The starting design is an 87-residue minibinder that sits against helices and adjoining loops of non-specific lipid-transfer protein 1 from Amaranthus hypochondriacus. All structures and outcomes here are computed predictions, and none has been checked by experiment.

Target sequence: AVTCTVVTKALGPCMTYLKGTGATPPPANCCAGVRSLKAAAQTVADRRMACNCMKSAAQKTKSLNYKVAARLASQCGVRMSYSVSPNVNCNSVQ

Starting binder sequence: SREKFFAILRVFQDDDDILWFFVNIAPEFPELTKGYPNIDNMTEDEALDILVDNFDAIVKRFPPLTEEEKELVEEVKRKLEERRRNR

Backbone model:
């Protein structure tokens, strides 16, 4: 099952990138975490939990660049059906 | 390492993510997860308790501290203790 600790472990290496401008690609360990999280989030409930964890983390993170966050999955070559933002409705995530 | 530890503290000084702080510190200090064969189910409250209970011991591994490092340590310690008190 996906927990917020699982999400934090996976996406923790992305933090410096997510606070930046996105001028350089995400670090390899960040993209590895993105892939791991996608693989772990196999059910609708898993994906909604991951969404809520990311939303909560975004609210606790000073200077998060959510335009960069929105592009993270595609920059890592990973397709996801939702993006990280403080305004996302995680109950609508499929 | 000393550099990684203080970099983590500087991020937490600005941010407020207890879980992020814990998952970054724990690999540097394996004793923090003694008794937890798998941390994936660790809650924020559990992580906070471990951090508060062990912070002084962790810091003692890095003498001598610069004045900047002392100020950072005291601010982070105060922040962690306040979070537990207000829980």
């Amino acid at each position: 099952a996906v927990t917020c600790t699982v999400v934090t472990k996976a996406l923790g290496p992305c933090m410096t990138y997510l606070k930046g401008t996105g001028a350089t690609p995400p670090p390899a360990n960040c993209c590895a975490g993105v892939r791991s999280l996608k693989a772990a989030a196999q059910t609708v409930a898993d994906r909604r939990m991951a969404c809520n964890c990311m939303k909560s983390a975004a609210q606790k993170t000073k200077s998060l660049n959510y335009k960069v966050a929105a592009r993270l999955a595609s920059q890592c070559g990973v397709r996801m059906s939702y993006s990280v933002s403080p305004n996302v409705n995680c109950n609508s995530v499929q | 390492s000393r550099e990684k530890f203080f970099a983590i503290l500087r991020v937490f000084q600005d941010d407020d993510d207890i879980l992020w702080f814990f998952v970054n510190i724990a690999p540097e200090f394996p004793e923090l997860t003694k008794g937890y064969p798998n941390i994936d189910n660790m809650t924020e409250d559990e992580a906070l308790d471990i951090l508060v209970d062990n912070f002084d011991a962790i810091v003692k591994r890095f003498p001598p501290l610069t004045e900047e490092e002392k100020e950072l340590v005291e601010e982070v310690k105060r922040k962690l203790e306040e979070r537990r008190r207000n829980r």

The binder's acidic loop, Asp15 through Asp17, lies against the target's Lys19, Lys60, Thr61 and Lys62. On the binder's second helix, Leu19 and Val23 rest on a target patch made of Cys4, Thr8 and Lys9. A later binder loop, carrying Ile39, Asp40 and Met42, meets the target's Thr3, Thr5, Val6 and Lys9, and Glu44 on the third helix pairs with the target's Lys60. Each round edits the binder and is compared with the incumbent, meaning the best design so far.

Round one is Asp16Glu, in the acidic loop, where the aspartate's backbone hydrogen-bonds to the backbone of the target's Lys60. The edit likely disfavors complex formation by a wide margin. No reliable binding arrangement emerges, although the charge is the same and the side chain is only one carbon longer. A backbone bond doesn't explain that sensitivity, but aspartate often stabilizes turns, so it may be holding the loop in shape.

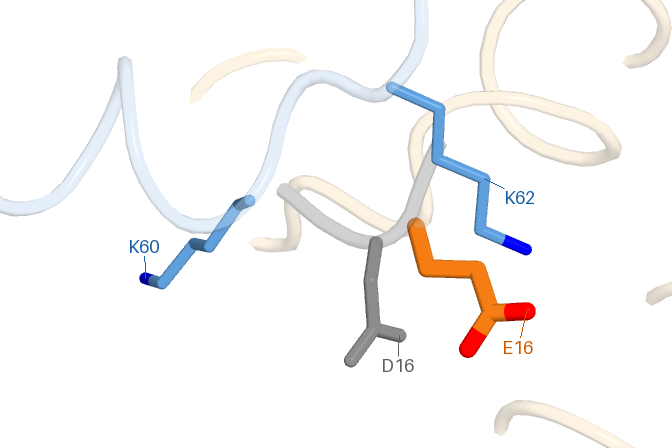
Asp16Glu beside the target's Lys60 and Lys62, with the old side chain in gray, the new one in orange and target residues in blue. Dashes in these pictures mark polar contacts in a single prediction; a bond that most other predictions lack is treated as absent in the text.

Round two tries Asp16Tyr/Val23Gln, changing that same loop residue and the helix valine that rests on the target's Thr8 and Lys9. With this pair, the binder appears in the model to bind much less tightly, and its position on the target is uncertain. The tyrosine could disturb the turn, or the polar glutamine could spoil a nonpolar contact. The two effects can't be separated here.

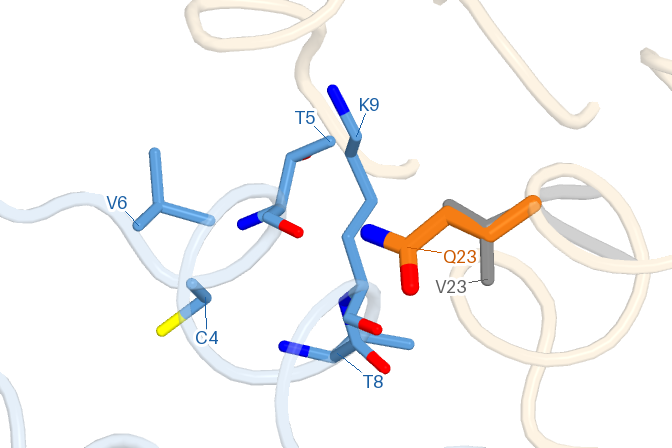
Val23Gln, laid onto the earlier design's pose, near the target's Thr5, Thr8 and Lys9.

Round three brings in Val11Met/Met42Phe. Val11, on the first helix, only grazes the target's Lys19, while Met42 makes a backbone hydrogen bond to the target's Thr5. If these edits are introduced, binding is predicted to weaken sharply. There is no trustworthy complex to inspect, and the old contacts don't reveal which of the larger side chains is the problem.

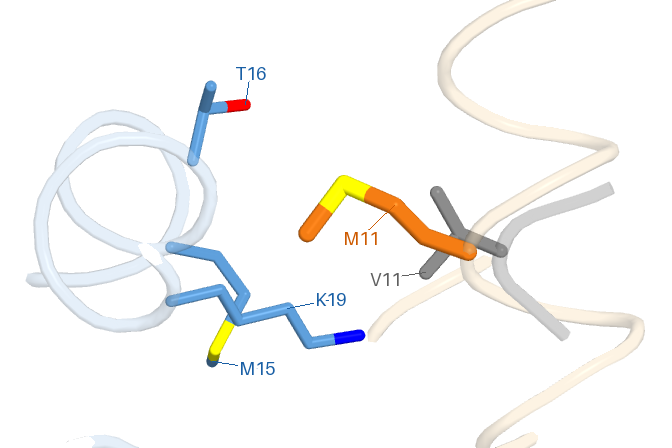
Val11Met near the target's Met15, Thr16 and Lys19.

Round four tests Val23Glu alone, at the valine lying against the target's Thr8 and Lys9. This variant's affinity probably sinks far below the incumbent's, and the model cannot place it with confidence. Glutamate next to lysine sounds attractive, but lysine also has a long hydrocarbon stem. The valine presumably uses that stem and the threonine's methyl group as a nonpolar surface, where a charge would be costly to bury.

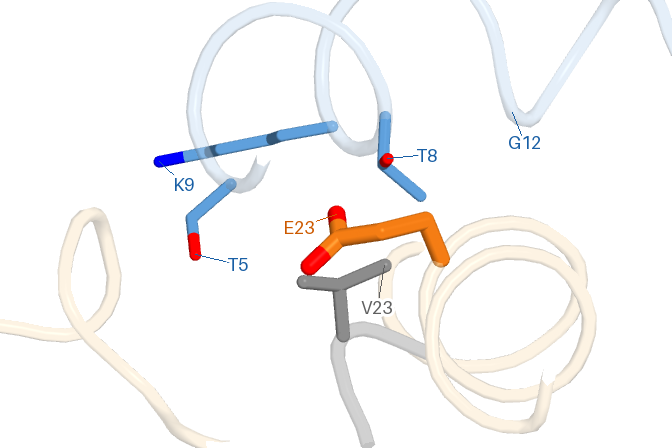
Val23Glu near the target's Thr5, Thr8, Lys9 and Gly12.

Round five makes Asp17Tyr, at a loop residue that leans on the target's Lys60. When it is applied, predicted contact with the target should strengthen. The tyrosine packs against the target's Thr8, Met15 and Ala57 and hydrogen-bonds to Thr8. The binder's Trp20 also comes to rest on the target's Gly12 and bonds to its backbone. The ring probably covers a partly nonpolar surface that aspartate was too short to reach, while its hydroxyl suits the threonine. Asp17Tyr is carried forward in the new incumbent.

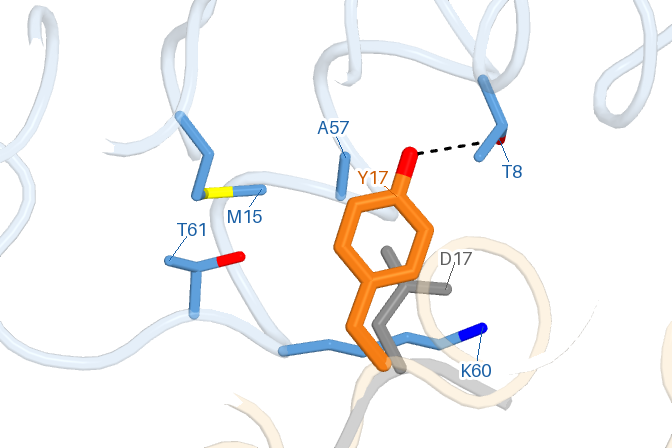
Asp17Tyr among the target's Thr8, Met15, Ala57, Lys60 and Thr61.

Round six combines Leu19Glu/Asp40Pro. Leu19 sits against the target's Cys4 and Thr8. Asp40 forms a salt bridge with the target's Lys9, touches Val6 and bonds through its backbone to Thr3. The predicted outcome for target engagement is a large loss, with no dependable docking. Either edit could be responsible, since one puts charge on a nonpolar contact and the other removes a charge partner while constraining the loop.

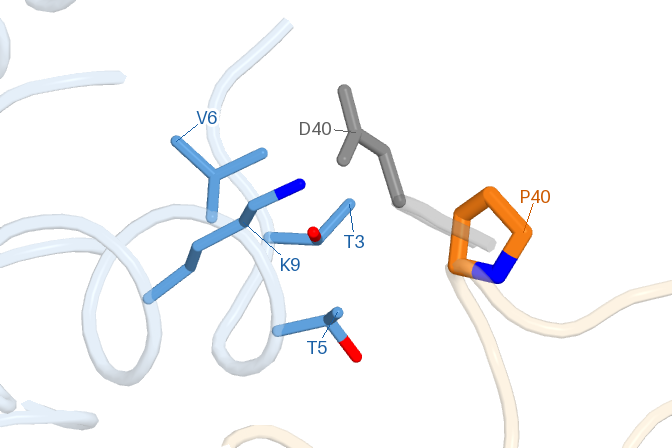
Asp40Pro near the target's Thr3, Thr5, Val6 and Lys9.

Round seven pairs Asp14Asn/Leu19Ile. Asp14 is a loop residue that just brushes the target's Lys62, and Leu19 covers the target's Cys4 and Thr8. The pair likely disfavors complex formation strongly, and the model settles on no clear arrangement. Both edits look conservative, but one removes a negative charge near a lysine and the other moves a side-chain branch closer to the helix backbone. This round can't apportion the loss.

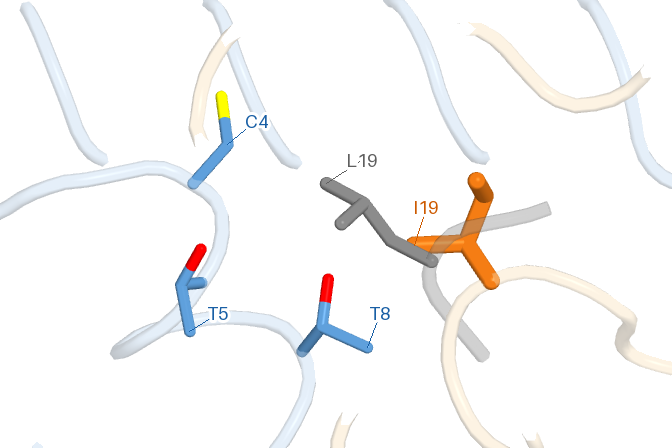
Leu19Ile beside the target's Cys4, Thr5 and Thr8.

Round eight is Leu19Tyr, placing an aromatic ring where leucine meets the target's Cys4 and Thr8. With it, the binder appears to bind far less tightly, and the prediction offers no convincing complex. My inference is that this spot is fitted closely to leucine and has little room for a long, rigid ring.

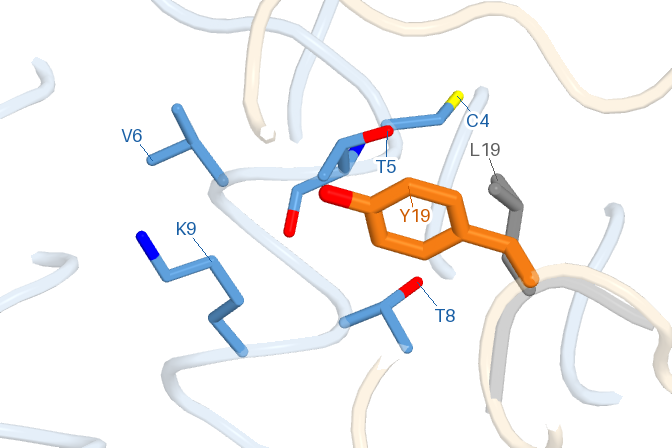
Leu19Tyr, laid onto the earlier design's pose, near the target's Cys4, Thr5, Thr8 and Lys9.

Round nine tries Leu19Ser, a small polar residue at that same contact with the target's Cys4 and Thr8. If it is introduced, binding is expected to weaken greatly. The binder's placement is again unresolved. Serine probably leaves the surface that leucine covered unfilled, so avoiding bulk is not enough.

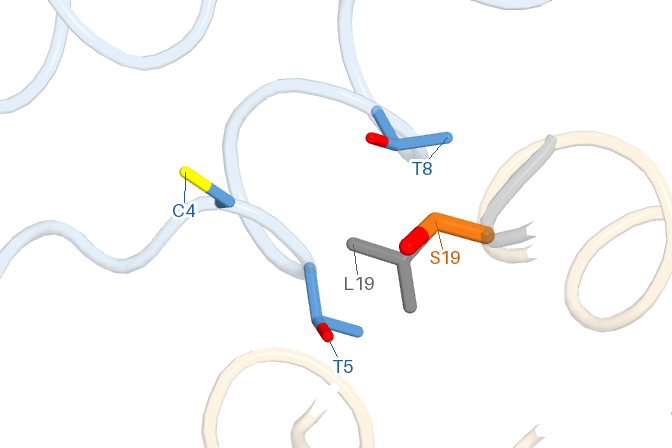
Leu19Ser, laid onto the earlier design's pose, beside the target's Cys4, Thr5 and Thr8.

Round ten takes Leu19Ile by itself, swapping the leucine on the target's Cys4 and Thr8 for its isomer. The variant's affinity probably falls well below the incumbent's. This time there is a complex to examine: isoleucine touches the target's Thr5 and Thr8 but no longer Cys4, and the binder's Trp20 picks up Thr8. Since size and hydrophobicity hardly change, shape seems to be what matters. The result also shows that round seven's loss need not have come from Asp14Asn.

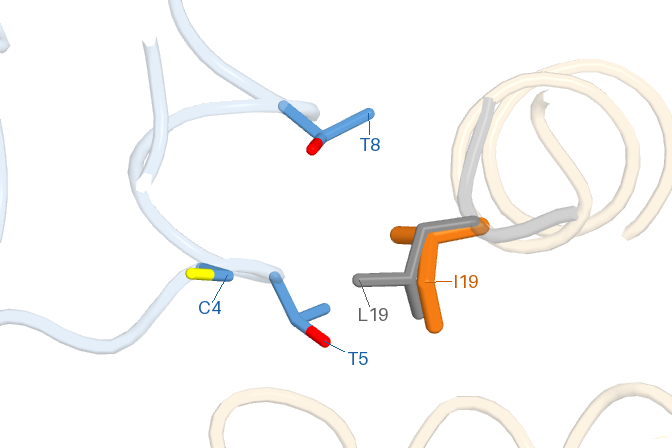
Leu19Ile as a single edit, with the target's Cys4, Thr5 and Thr8.

Round eleven introduces Val11Glu/Asp15Glu. Val11 is at the very edge of contact with the target's Lys19. Asp15 forms a salt bridge with that lysine, rests on the target's Thr61 and bonds to the backbone of Lys62. When both edits are applied, contact with the target should strengthen, according to the model.

Glu11 now packs against the target's Met15 and Thr16, hydrogen-bonds to Thr16, and engages Lys19 through both a salt bridge and a backbone hydrogen bond. Glu15 keeps the aspartate's contacts and adds hydrogen bonds to the target's Ser63, including its backbone. Long acidic side chains plausibly suit this positively charged, polar area, though neither edit can be credited alone. Both join Tyr17 in the incumbent.

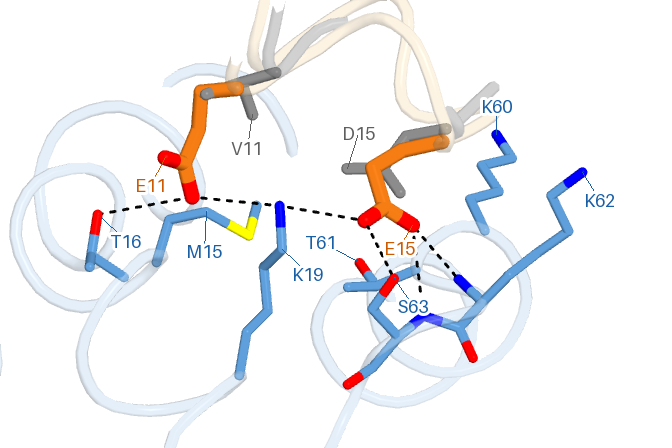
Val11Glu/Asp15Glu with the target's Met15, Thr16, Lys19, Thr61, Lys62 and Ser63.

Round twelve lengthens two side chains with Val23Leu/Asp40Glu. Both original residues meet the target's Lys9, the valine by packing against it and Thr8, and the aspartate by a salt bridge alongside its contacts with Thr3 and Val6. The predicted outcome is a loss of engagement, clear but milder than the earlier ones. Leu23 keeps the valine's contacts and adds the target's Thr5. Glu40 still meets Thr3 and Val6 but loses the salt bridge. That missing charge pair is a reasonable suspect, although crowding by the leucine can't be excluded.

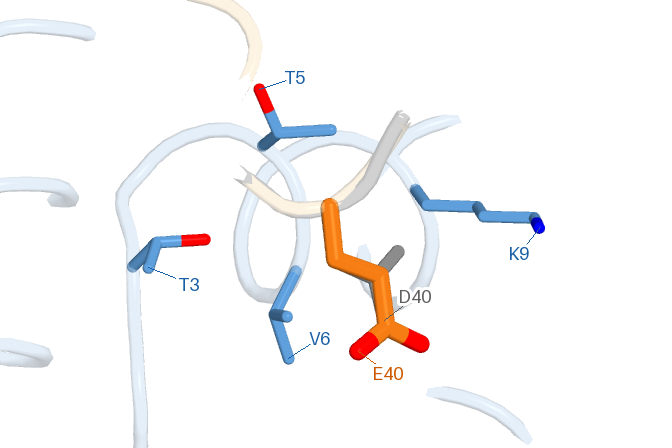
Asp40Glu near the target's Thr3, Thr5, Val6 and Lys9.

Round thirteen is Glu15Ile/Asp40Pro. Glu15 links the target's Lys19 with the Thr61 to Ser63 loop, and Asp40 engages the target's Thr3, Val6 and Lys9. Together these edits likely disfavor complex formation heavily. Ile15 merely packs against the target's Met15 and Lys19, and Pro40 keeps only the backbone bond to Thr3. The binder's Glu11 also loses its packing and its backbone bond to Lys19. The binder's Asp14 takes up contacts with Lys19, Lys62 and Ser63, but apparently cannot make up for changes at both ends of the interface.

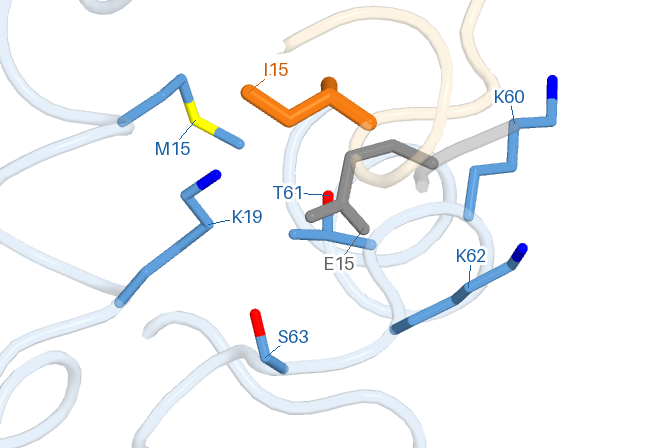
Glu15Ile near the target's Met15, Lys19, Thr61, Lys62 and Ser63.

Round fourteen tries Glu15Gln/Tyr17Glu. In the incumbent, Glu15 holds the target's Lys19 and the Thr61 to Ser63 loop, while Tyr17 bonds to the target's Thr8 and lies against Thr8, Met15, Ala57 and Lys60. With these edits, the modelled binder appears to bind much less tightly. Gln15 only skims the target, and Glu17 keeps Ala57 and Lys60 but gives up Thr8 and Met15. The binder's Asp14 again reaches Lys19 and Ser63, while Glu11 loses Thr16 and its backbone bond to Lys19. Losing the charge at 15 and the ring at 17 may both contribute.

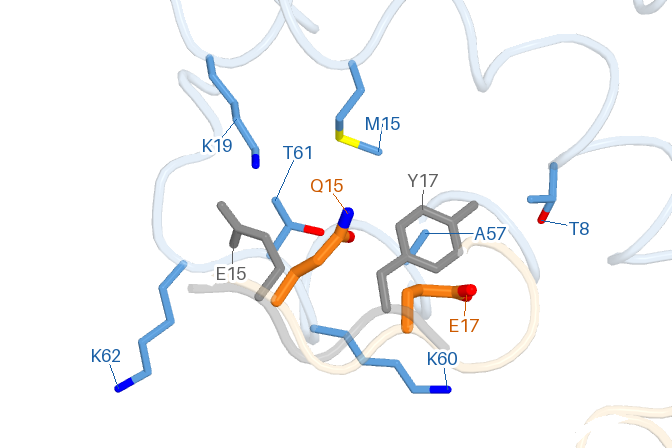
Glu15Gln/Tyr17Glu among the target's Thr8, Met15, Lys19, Ala57, Lys60 and Thr61.

Round fifteen makes Glu15Ser alone, at the residue spanning the target's Lys19 and the Thr61 to Ser63 loop. If it is introduced, binding is predicted to weaken severely. Serine manages only a hydrogen bond to the backbone of the target's Lys60, and the binder's Glu11 lets go of the target's Met15 and Thr16. Glu11 has now lost contacts with isoleucine, glutamine and serine at 15, which suggests that an acid here also helps seat the first helix.

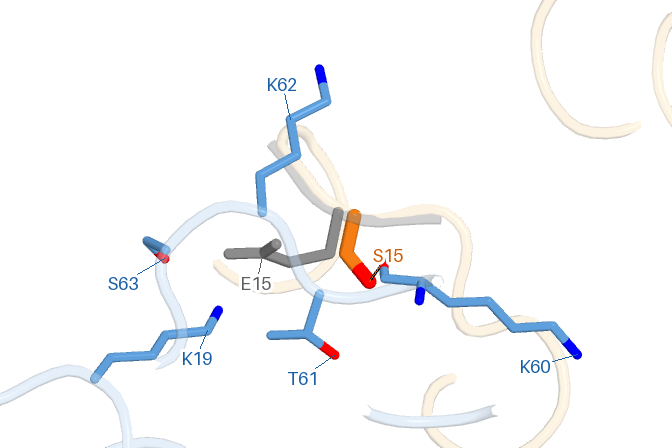
Glu15Ser near the target's Lys19, Lys60, Thr61, Lys62 and Ser63.

Round sixteen tests Leu19Met/Glu44Asp, changing the leucine on the target's Cys4 and Thr8 and the glutamate paired with the target's Lys60. This variant's affinity probably drops far beneath the incumbent's, and no credible bound arrangement is found. Methionine may fail to reproduce leucine's shape, or the shorter acid may fall short of the lysine. Neither is tested alone.

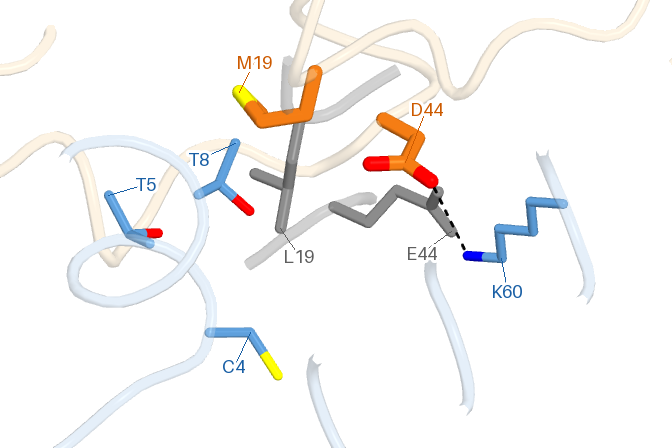
Leu19Met/Glu44Asp with the target's Cys4, Thr5, Thr8 and Lys60.

The best design overall is therefore the one from round eleven, carrying Val11Glu/Asp15Glu/Asp17Tyr. It is predicted to bind far better than the start, and its interface is modelled with confidence.

Final binder sequence: SREKFFAILREFQDEDYILWFFVNIAPEFPELTKGYPNIDNMTEDEALDILVDNFDAIVKRFPPLTEEEKELVEEVKRKLEERRRNR

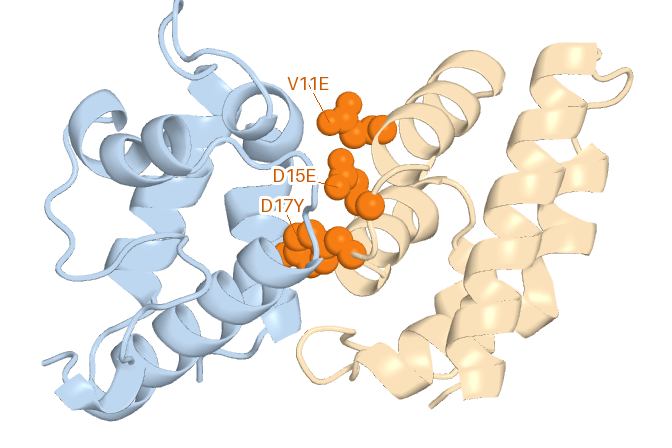
The whole final complex, with the target in pale blue, the binder in pale orange and the side chains that differ from the start as orange spheres.

For this target, the predictions favor a nonpolar center bordered by well-placed acids. The center takes Leu19 against the target's Cys4 and Thr8, a compact nonpolar residue such as Val23 against Thr8 and Lys9, and Tyr17 across Thr8, Met15, Ala57 and Lys60, with Trp20 over the target's Gly12 and Met15. On one side, they favor glutamates at binder positions 11 and 15, reaching the target's Thr16, Lys19 and the Thr61 to Ser63 loop. They also favor keeping Asp16 at the backbone of the target's Lys60. The binder's Asp40 and Glu44, paired with Lys9 and Lys60, and Met42, bonded to Thr5, look worth retaining, though they were only changed alongside other edits.

The predictions argue against replacing Leu19, even with isoleucine, against putting an acid at 23, and against removing the acid at 15. They also warn against treating aspartate and glutamate as interchangeable, since the extra carbon is part of a gain at position 15 and is enough for a large loss next door at 16.